Client: I have a 74-residue minibinder for a bAvd-like domain-containing protein from a Pseudobdellovibrionaceae bacterium.

Target, possibly a single domain: MVGADKLKLKGKIEEFYKELIPILQRYPKTQRYTLAENIEKETLKCVRLVFEAEYNKQRRVEVLKSLRTSLHLITFLLRISKRSSFIKEGIYEKLVRDTSEMGRITSVWIKREMSPNESTQNVPTQTKKKEKMEQQALL

Starting binder: MSSKEIREEIIERLKKLEKKAPPEMKEDIQELLEEVEEISEEEFEKYQEYFVSFYQELLEFFSFAKALEKKRKQ

Structure prediction before any mutation:
Amino acid sequence: MVGADKLKLKGKIEEFYKELIPILQRYPKTQRYTLAENIEKETLKCVRLVFEAEYNKQRRVEVLKSLRTSLHLITFLLRISKRSSFIKEGIYEKLVRDTSEMGRITSVWIKREMSPNESTQNVPTQTKKKEKMEQQALL
Amino acid sequence: MSSKEIREEIIERLKKLEKKAPPEMKEDIQELLEEVEEISEEEFEKYQEYFVSFYQELLEFFSFAKALEKKRKQ
Repeated sequence: MVGADKLKLKGKIEEFYKELIPILQRYPKTQRYTLAENIEKETLKCVRLVFEAEYNKQRRVEVLKSLRTSLHLITFLLRISKRSSFIKEGIYEKLVRDTSEMGRITSVWIKREMSPNESTQNVPTQTKKKEKMEQQALL
Repeated sequence: MSSKEIREEIIERLKKLEKKAPPEMKEDIQELLEEVEEISEEEFEKYQEYFVSFYQELLEFFSFAKALEKKRKQ
């Protein structure tokens, strides 16, 4: 498991976005206002979310969960792109490796933030009431 | 529900979700399932909120992905 490094995550997202732009520009014109635009917008959202996660302790877990959801959506849209032959298999595999690694780093960061022992910056709230509510959500 | 019962429920639900999930979700589901199955009961209890939350996120994305796939079906 890769240890959480918020500077590493931010850098990976920025590099992914830079790599993505010329790839998306090669999509057919009919897909630029739908598929390519959605991939770009969702990637820009990831950039905003990682910046906010770095500085907003209050919303950090919420923001990181949104980041992980956005990475899932990007991966889904990239698979559609490959199935439509808008990107080659090798490019697709590289991009999905990147989103997967970013997702794992995000997950480690979330887990660390939710840990009672390692999260001294997260002022401990009564976690037992919170756990009870989450157990009920499974029902 | 006890922590042990919640762990067993999450494992069961993740296995069902993995069977239905599109390919882009299967790796995430498998990784979470492996983690929940491999850790001790004490570690699961410590991180229970994380595992419940992550399962709910995957379930919500699965519903979203199915709806989006239906709209883009050829």

How does it sit?

Consultant: All structures and binding outcomes here are computed predictions, not measurements. The binder mainly uses its second and third helices. On the second, Glu24 pairs with target Arg79 and Asp28 hydrogen-bonds to target His72. On the third, Tyr50 rests against target Ile110, Lys111 and Met114, while Phe61, Phe64, Ala65 and Leu68 cover target Leu73 and Phe76. This design is our baseline until a mutant beats it.

Client: Does the binder mutant p.Lys46Arg outperform the baseline?

Consultant: No, it is predicted to underperform badly. Lys46, on the third helix, lies against target Pro116, whereas the mutant has no reliable placement. Arginine keeps the charge, so its broader tip may be responsible, but that contact hardly explains such a loss.

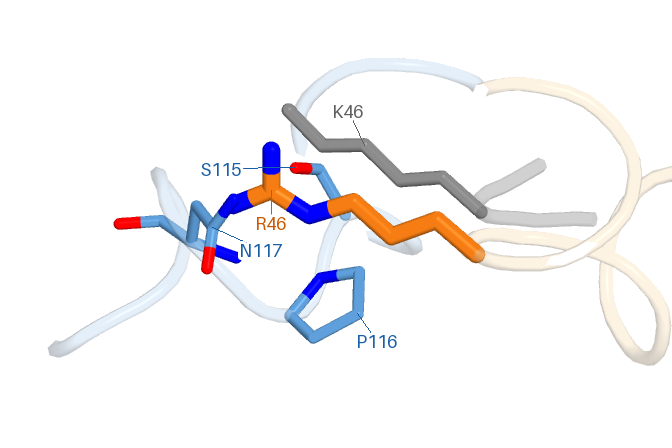
Substitution p.Lys46Arg is overlaid on the baseline pose near target Ser115, Pro116 and Asn117, with the old side chain gray, the new orange and the target blue. The close-ups each come from a single predicted structure, whose polar contacts are dashed; the text goes by what most predictions agree on, which may be fewer bonds.

Client: Does p.Phe54Met disrupt association with the target?

Consultant: Yes, the predicted disruption is severe. Phe54, on the third helix, packs against target Arg68; with methionine, no dependable complex emerges. A flat ring probably supports the arginine better than a flexible chain does.

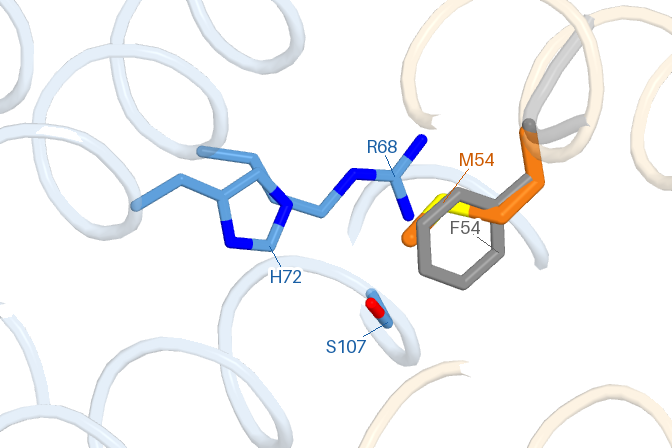
Substitution p.Phe54Met is overlaid on the baseline pose near target Arg68, His72 and Ser107.

Client: Is it true that p.Glu57Ile would leave binding unaffected?

Consultant: No, predicted binding would drop sharply. Glu57, a turn further along, forms a salt bridge with target Arg68 and a hydrogen bond with target Thr69. Isoleucine's side chain can make neither, which may be why the mutant's position is unresolved.

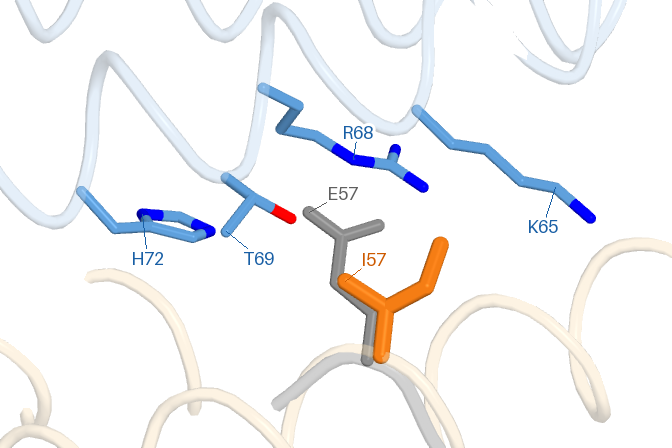
Substitution p.Glu57Ile is overlaid on the baseline pose near target Lys65, Arg68, Thr69 and His72.

Client: Tell me if p.Glu57Lys compromises binding.

Consultant: Yes, predicted binding is compromised, and the pose is again uncertain. Lysine puts a positive charge where the acid pairs with target Arg68, a likely mismatch. The contacts don't explain why the penalty is milder than with isoleucine.

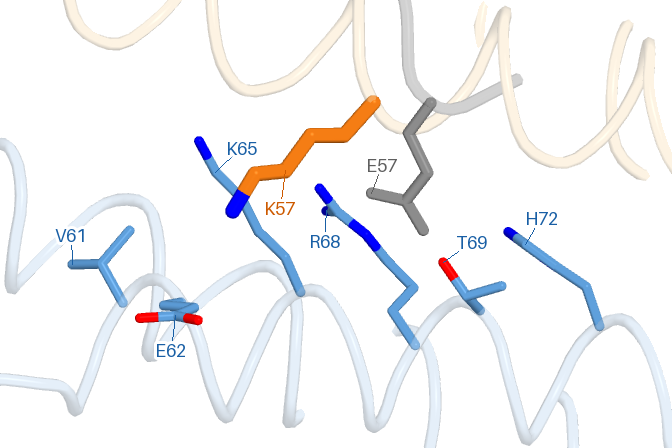
Substitution p.Glu57Lys is overlaid on the baseline pose near target Lys65, Arg68, Thr69 and His72.

Client: What is the expected outcome of p.Leu68Phe?

Consultant: Binding is likely much impaired relative to the baseline. Leu68, late in the third helix, packs against target Phe76, and the mutant yields no trustworthy arrangement. Both side chains are hydrophobic, so the trouble may be fitting the ring into this particular interface.

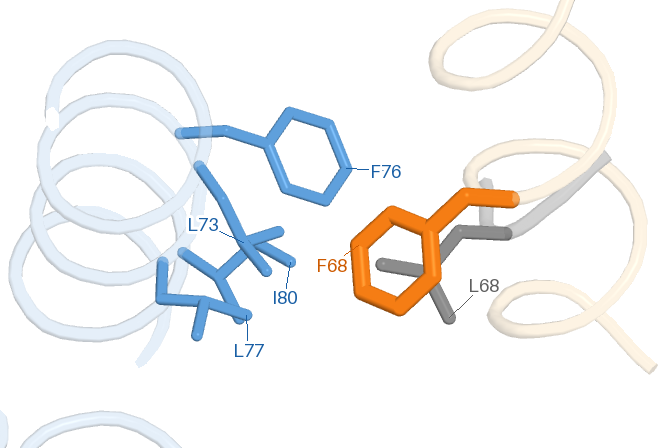
Substitution p.Leu68Phe is overlaid on the baseline pose near target Leu73, Phe76, Leu77 and Ile80.

Client: Does p.Glu69Leu bind better than the baseline?

Consultant: No, it is predicted to do far worse. Glu69 makes a salt bridge with target Arg83, and the mutant cannot be placed with confidence. Neutral leucine presumably leaves this end of the third helix without a useful charge pair.

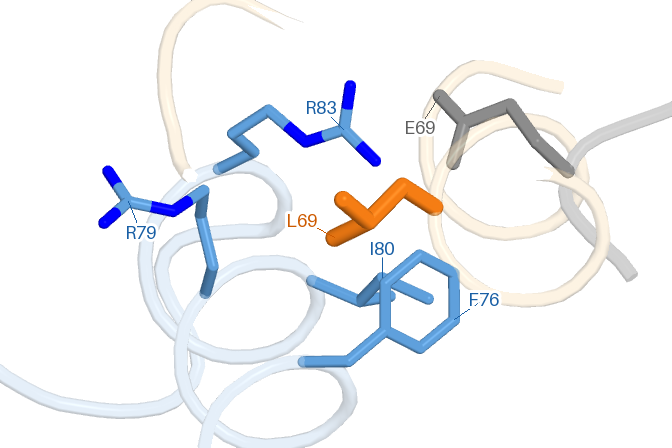
Substitution p.Glu69Leu is overlaid on the baseline pose near target Phe76, Arg79, Ile80 and Arg83.

Client: Does p.Leu58Thr disrupt association?

Consultant: Yes, modelled association suffers greatly. Leu58 only grazes target His72, too little contact to explain why the mutant lacks a credible pose. Threonine is polar and less suited to helices, so it may unsettle the binder's third helix.

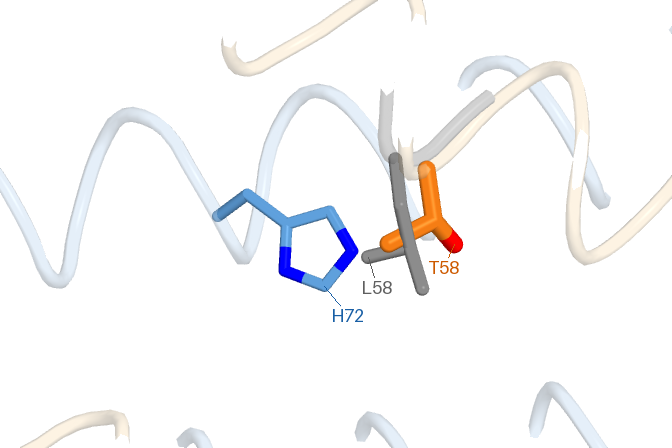
Substitution p.Leu58Thr is overlaid on the baseline pose near target His72.

Client: Would p.Phe61Val leave binding unaffected?

Consultant: No, predicted binding would rise greatly, making this the new baseline. Valine touches target His72 and Leu73 just as phenylalanine does, but the binder shifts. Its Arg13 now lies against target Leu139 and hydrogen-bonds to that residue's backbone, and its Pro22 meets target Phe76. It gives up the Pro23 contact and Glu24 salt bridge with target Arg79, plus the Glu57 hydrogen bond to target Thr69. The smaller side chain plausibly lets the helices settle together more comfortably.

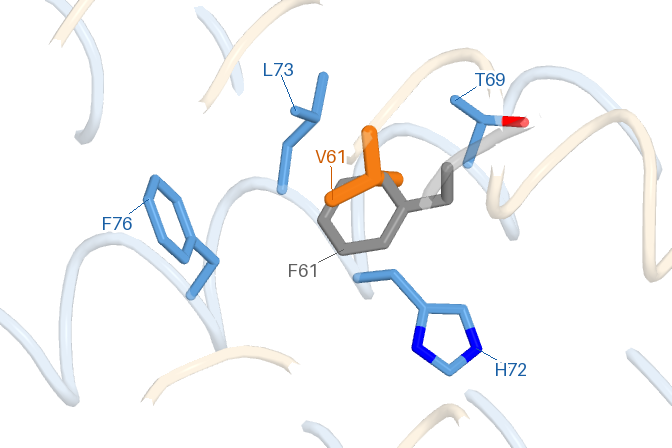
Substitution p.Phe61Val is shown near target Thr69, His72, Leu73 and Phe76.

Client: With Val61 in place, tell me if p.Glu57Ile compromises binding.

Consultant: Yes, heavily, according to the prediction. Glu57 now lies against target Lys65 and still pairs with target Arg68; isoleucine again gives no convincing complex. With the hydrogen bond to target Thr69 already gone, the charge looks like the important feature.

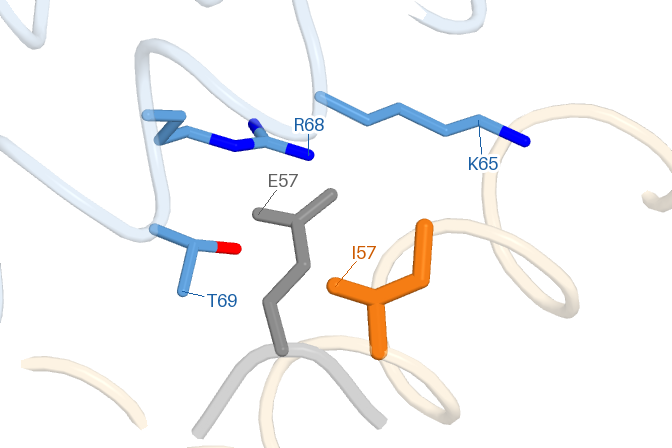
Substitution p.Glu57Ile is overlaid on the baseline pose near target Lys65, Arg68 and Thr69.

Client: Give me the expected outcome of p.Asp28Ala.

Consultant: Binding is likely far weaker than the baseline's. Asp28, on the second helix, touches and hydrogen-bonds to target His72 and forms a salt bridge with target Arg79. Alanine's methyl offers neither polar bond, probably explaining why the mutant has no firm placement.

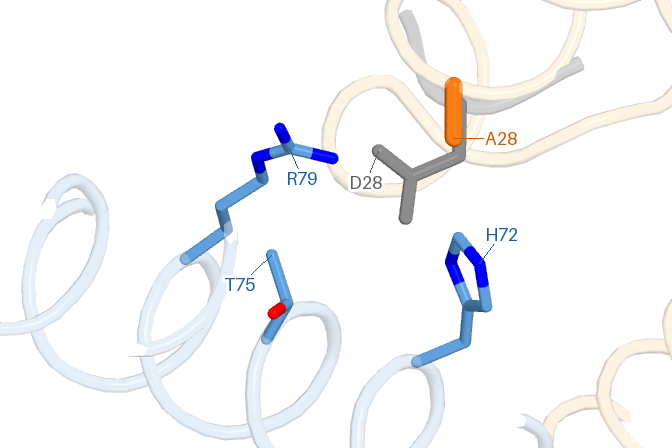
Substitution p.Asp28Ala is overlaid on the baseline pose near target His72, Thr75 and Arg79.

Client: Does p.Glu57Tyr outperform the baseline?

Consultant: No, it falls far short in the prediction, with no reliable pose. Tyrosine can hydrogen-bond, but that apparently cannot replace the acid's charge beside target Lys65 and Arg68.

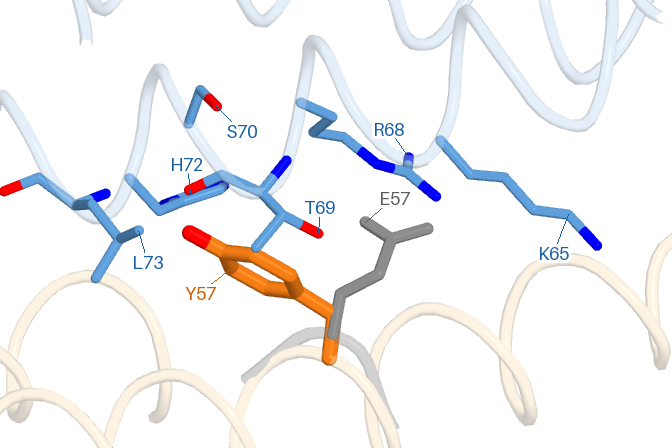
Substitution p.Glu57Tyr is overlaid on the baseline pose near target Lys65, Arg68, Thr69 and His72.

Client: Does p.Tyr50Asn disrupt association?

Consultant: Yes, predicted association is badly disrupted. Tyr50 hydrogen-bonds to target Arg68 and Ser107, and packs against both as well as target Ile110, Lys111 and Met114. The mutant's position is unclear. Asparagine is polar, but probably too short to span this patch and replace the ring's surface.

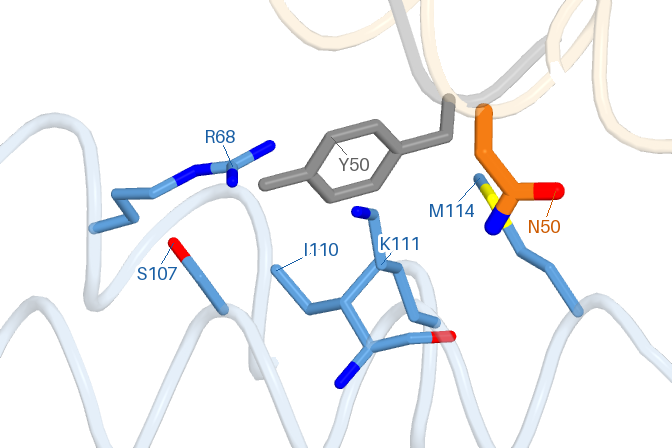
Substitution p.Tyr50Asn is overlaid on the baseline pose near target Arg68, Ser107, Ile110, Lys111 and Met114.

Client: Is it true that p.Glu27Phe makes no difference to binding?

Consultant: No, predicted binding would drop. Glu27, on the second helix, forms a salt bridge with target Arg79, whereas phenylalanine merely leans on it. The binder also shifts, and its Arg13 and Tyr55 lose hold of target Leu139. The ring seemingly cannot make up for these losses.

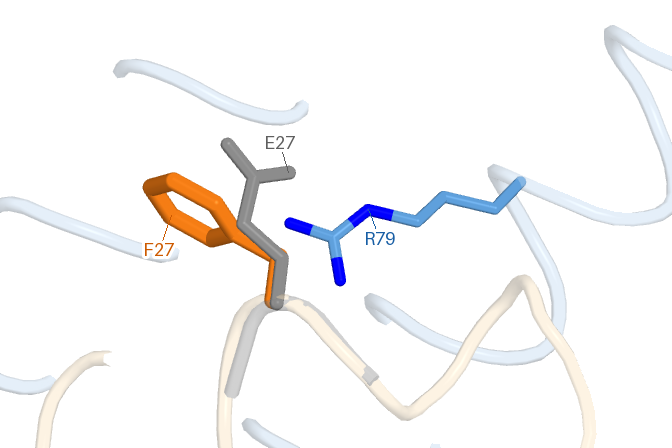
Substitution p.Glu27Phe is shown near target Arg79.

Client: Tell me whether p.Glu57Thr compromises binding.

Consultant: Yes, modelled binding is severely compromised, and the complex is poorly defined. Short, neutral threonine cannot keep the salt bridge to target Arg68, again suggesting that polarity alone is not enough.

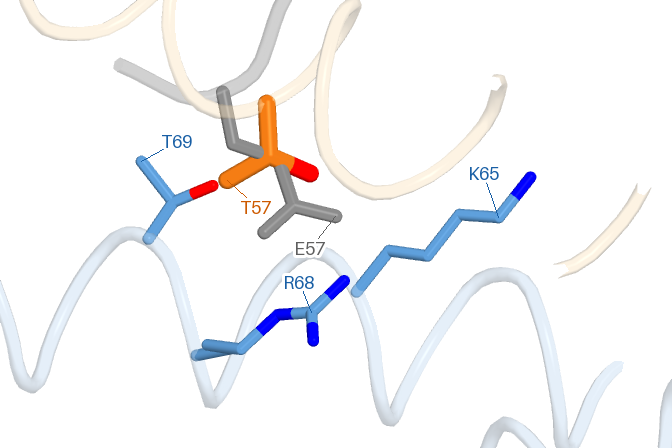
Substitution p.Glu57Thr is overlaid on the baseline pose near target Lys65, Arg68 and Thr69.

Client: What should I expect from p.Leu58Pro?

Consultant: Binding is likely much impaired. Leu58 packs against target His72 in this baseline, while the mutant has no dependable pose. Proline tends to break helices, so, as with threonine, both the helix and its hydrophobic packing may suffer.

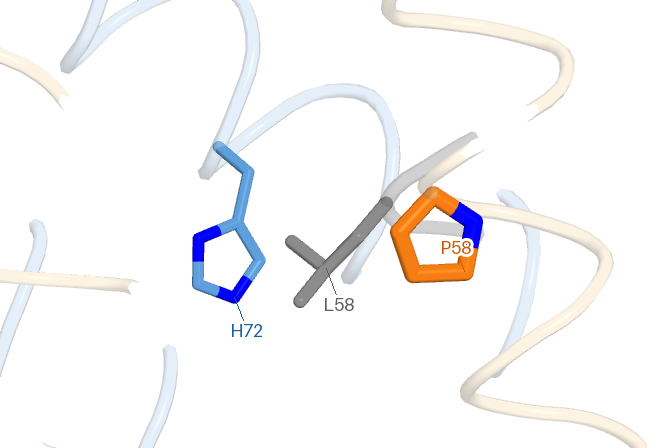
Substitution p.Leu58Pro is overlaid on the baseline pose near target His72.

Client: Does p.Leu68Phe outperform the baseline that carries Val61?

Consultant: Yes, it is predicted to outperform it, and it becomes the baseline. Here Leu68 only brushes target Phe76, Leu77 and Ile80. Phenylalanine packs against target Leu35, Leu77 and Ile80, although binder Met25 loses contact with target Phe76. The same substitution is very harmful alongside Phe61, so the shift that comes with Val61 probably opens room for the ring.

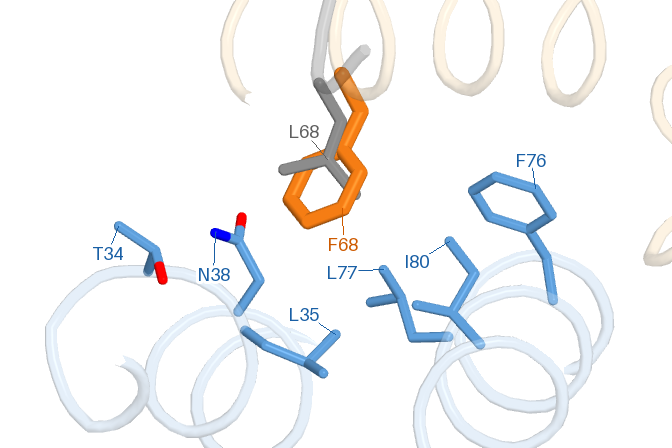
Substitution p.Leu68Phe is shown near target Leu35, Phe76, Leu77 and Ile80.

Client: Does p.Glu49Arg disrupt association?

Consultant: Yes, the predicted damage is large. Glu49, early in the third helix, rests on target Met114, close to the like charge of target Glu131. Reversing the charge might seem helpful, yet the mutant has no trustworthy placement. Arginine may fit poorly, but the contacts don't settle the cause.

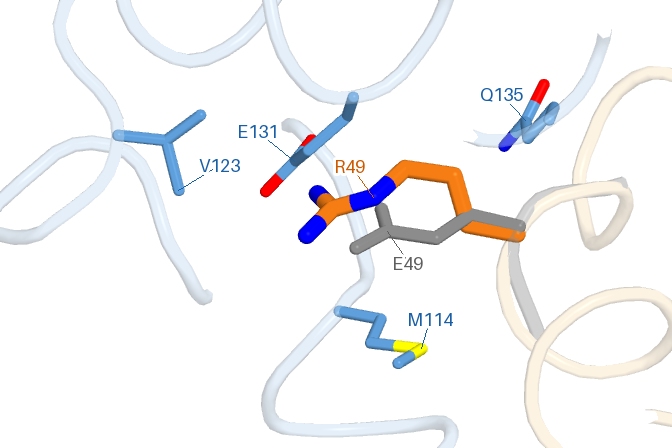
Substitution p.Glu49Arg is overlaid on the baseline pose near target Met114, Glu131 and Gln135.

Client: Which design is best overall?

Consultant: The one carrying p.Phe61Val and p.Leu68Phe. It is predicted to bind far better than the starting design, with a confidently modelled interface.

Final binder: MSSKEIREEIIERLKKLEKKAPPEMKEDIQELLEEVEEISEEEFEKYQEYFVSFYQELLEVFSFAKAFEKKRKQ

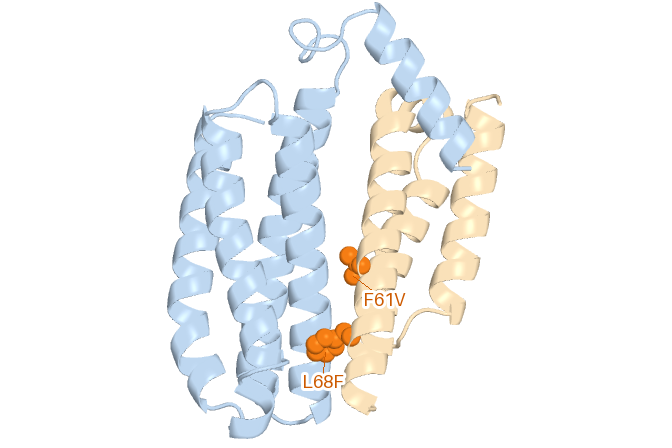
The whole final complex shows the target in pale blue and the binder in pale orange, with side chains that differ from the start as orange spheres.

Client: So what does this target want from a binder?

Consultant: The predictions favor acids facing its arginines: binder Glu57 for target Arg68, and binder Glu27 and Asp28 for target Arg79. Binder Glu69 also appears important, at least in the starting pose. They favor aromatic rings at binder Tyr50, across the target's Ser107 to Met114 patch, and at binder Phe54, against target Arg68, with a helix-friendly hydrophobic residue at binder position 58.

Size matters along the target's hydrophobic stretch. Small binder Val61 suits target His72 and Leu73, and larger binder Phe68 suits target Leu35, Leu77 and Ile80, but only once Val61 is present. The predictions argue against removing those acids, shrinking Tyr50, swapping Phe54 for methionine, putting threonine or proline at 58, introducing arginine at 46 or 49, or combining phenylalanines at 61 and 68.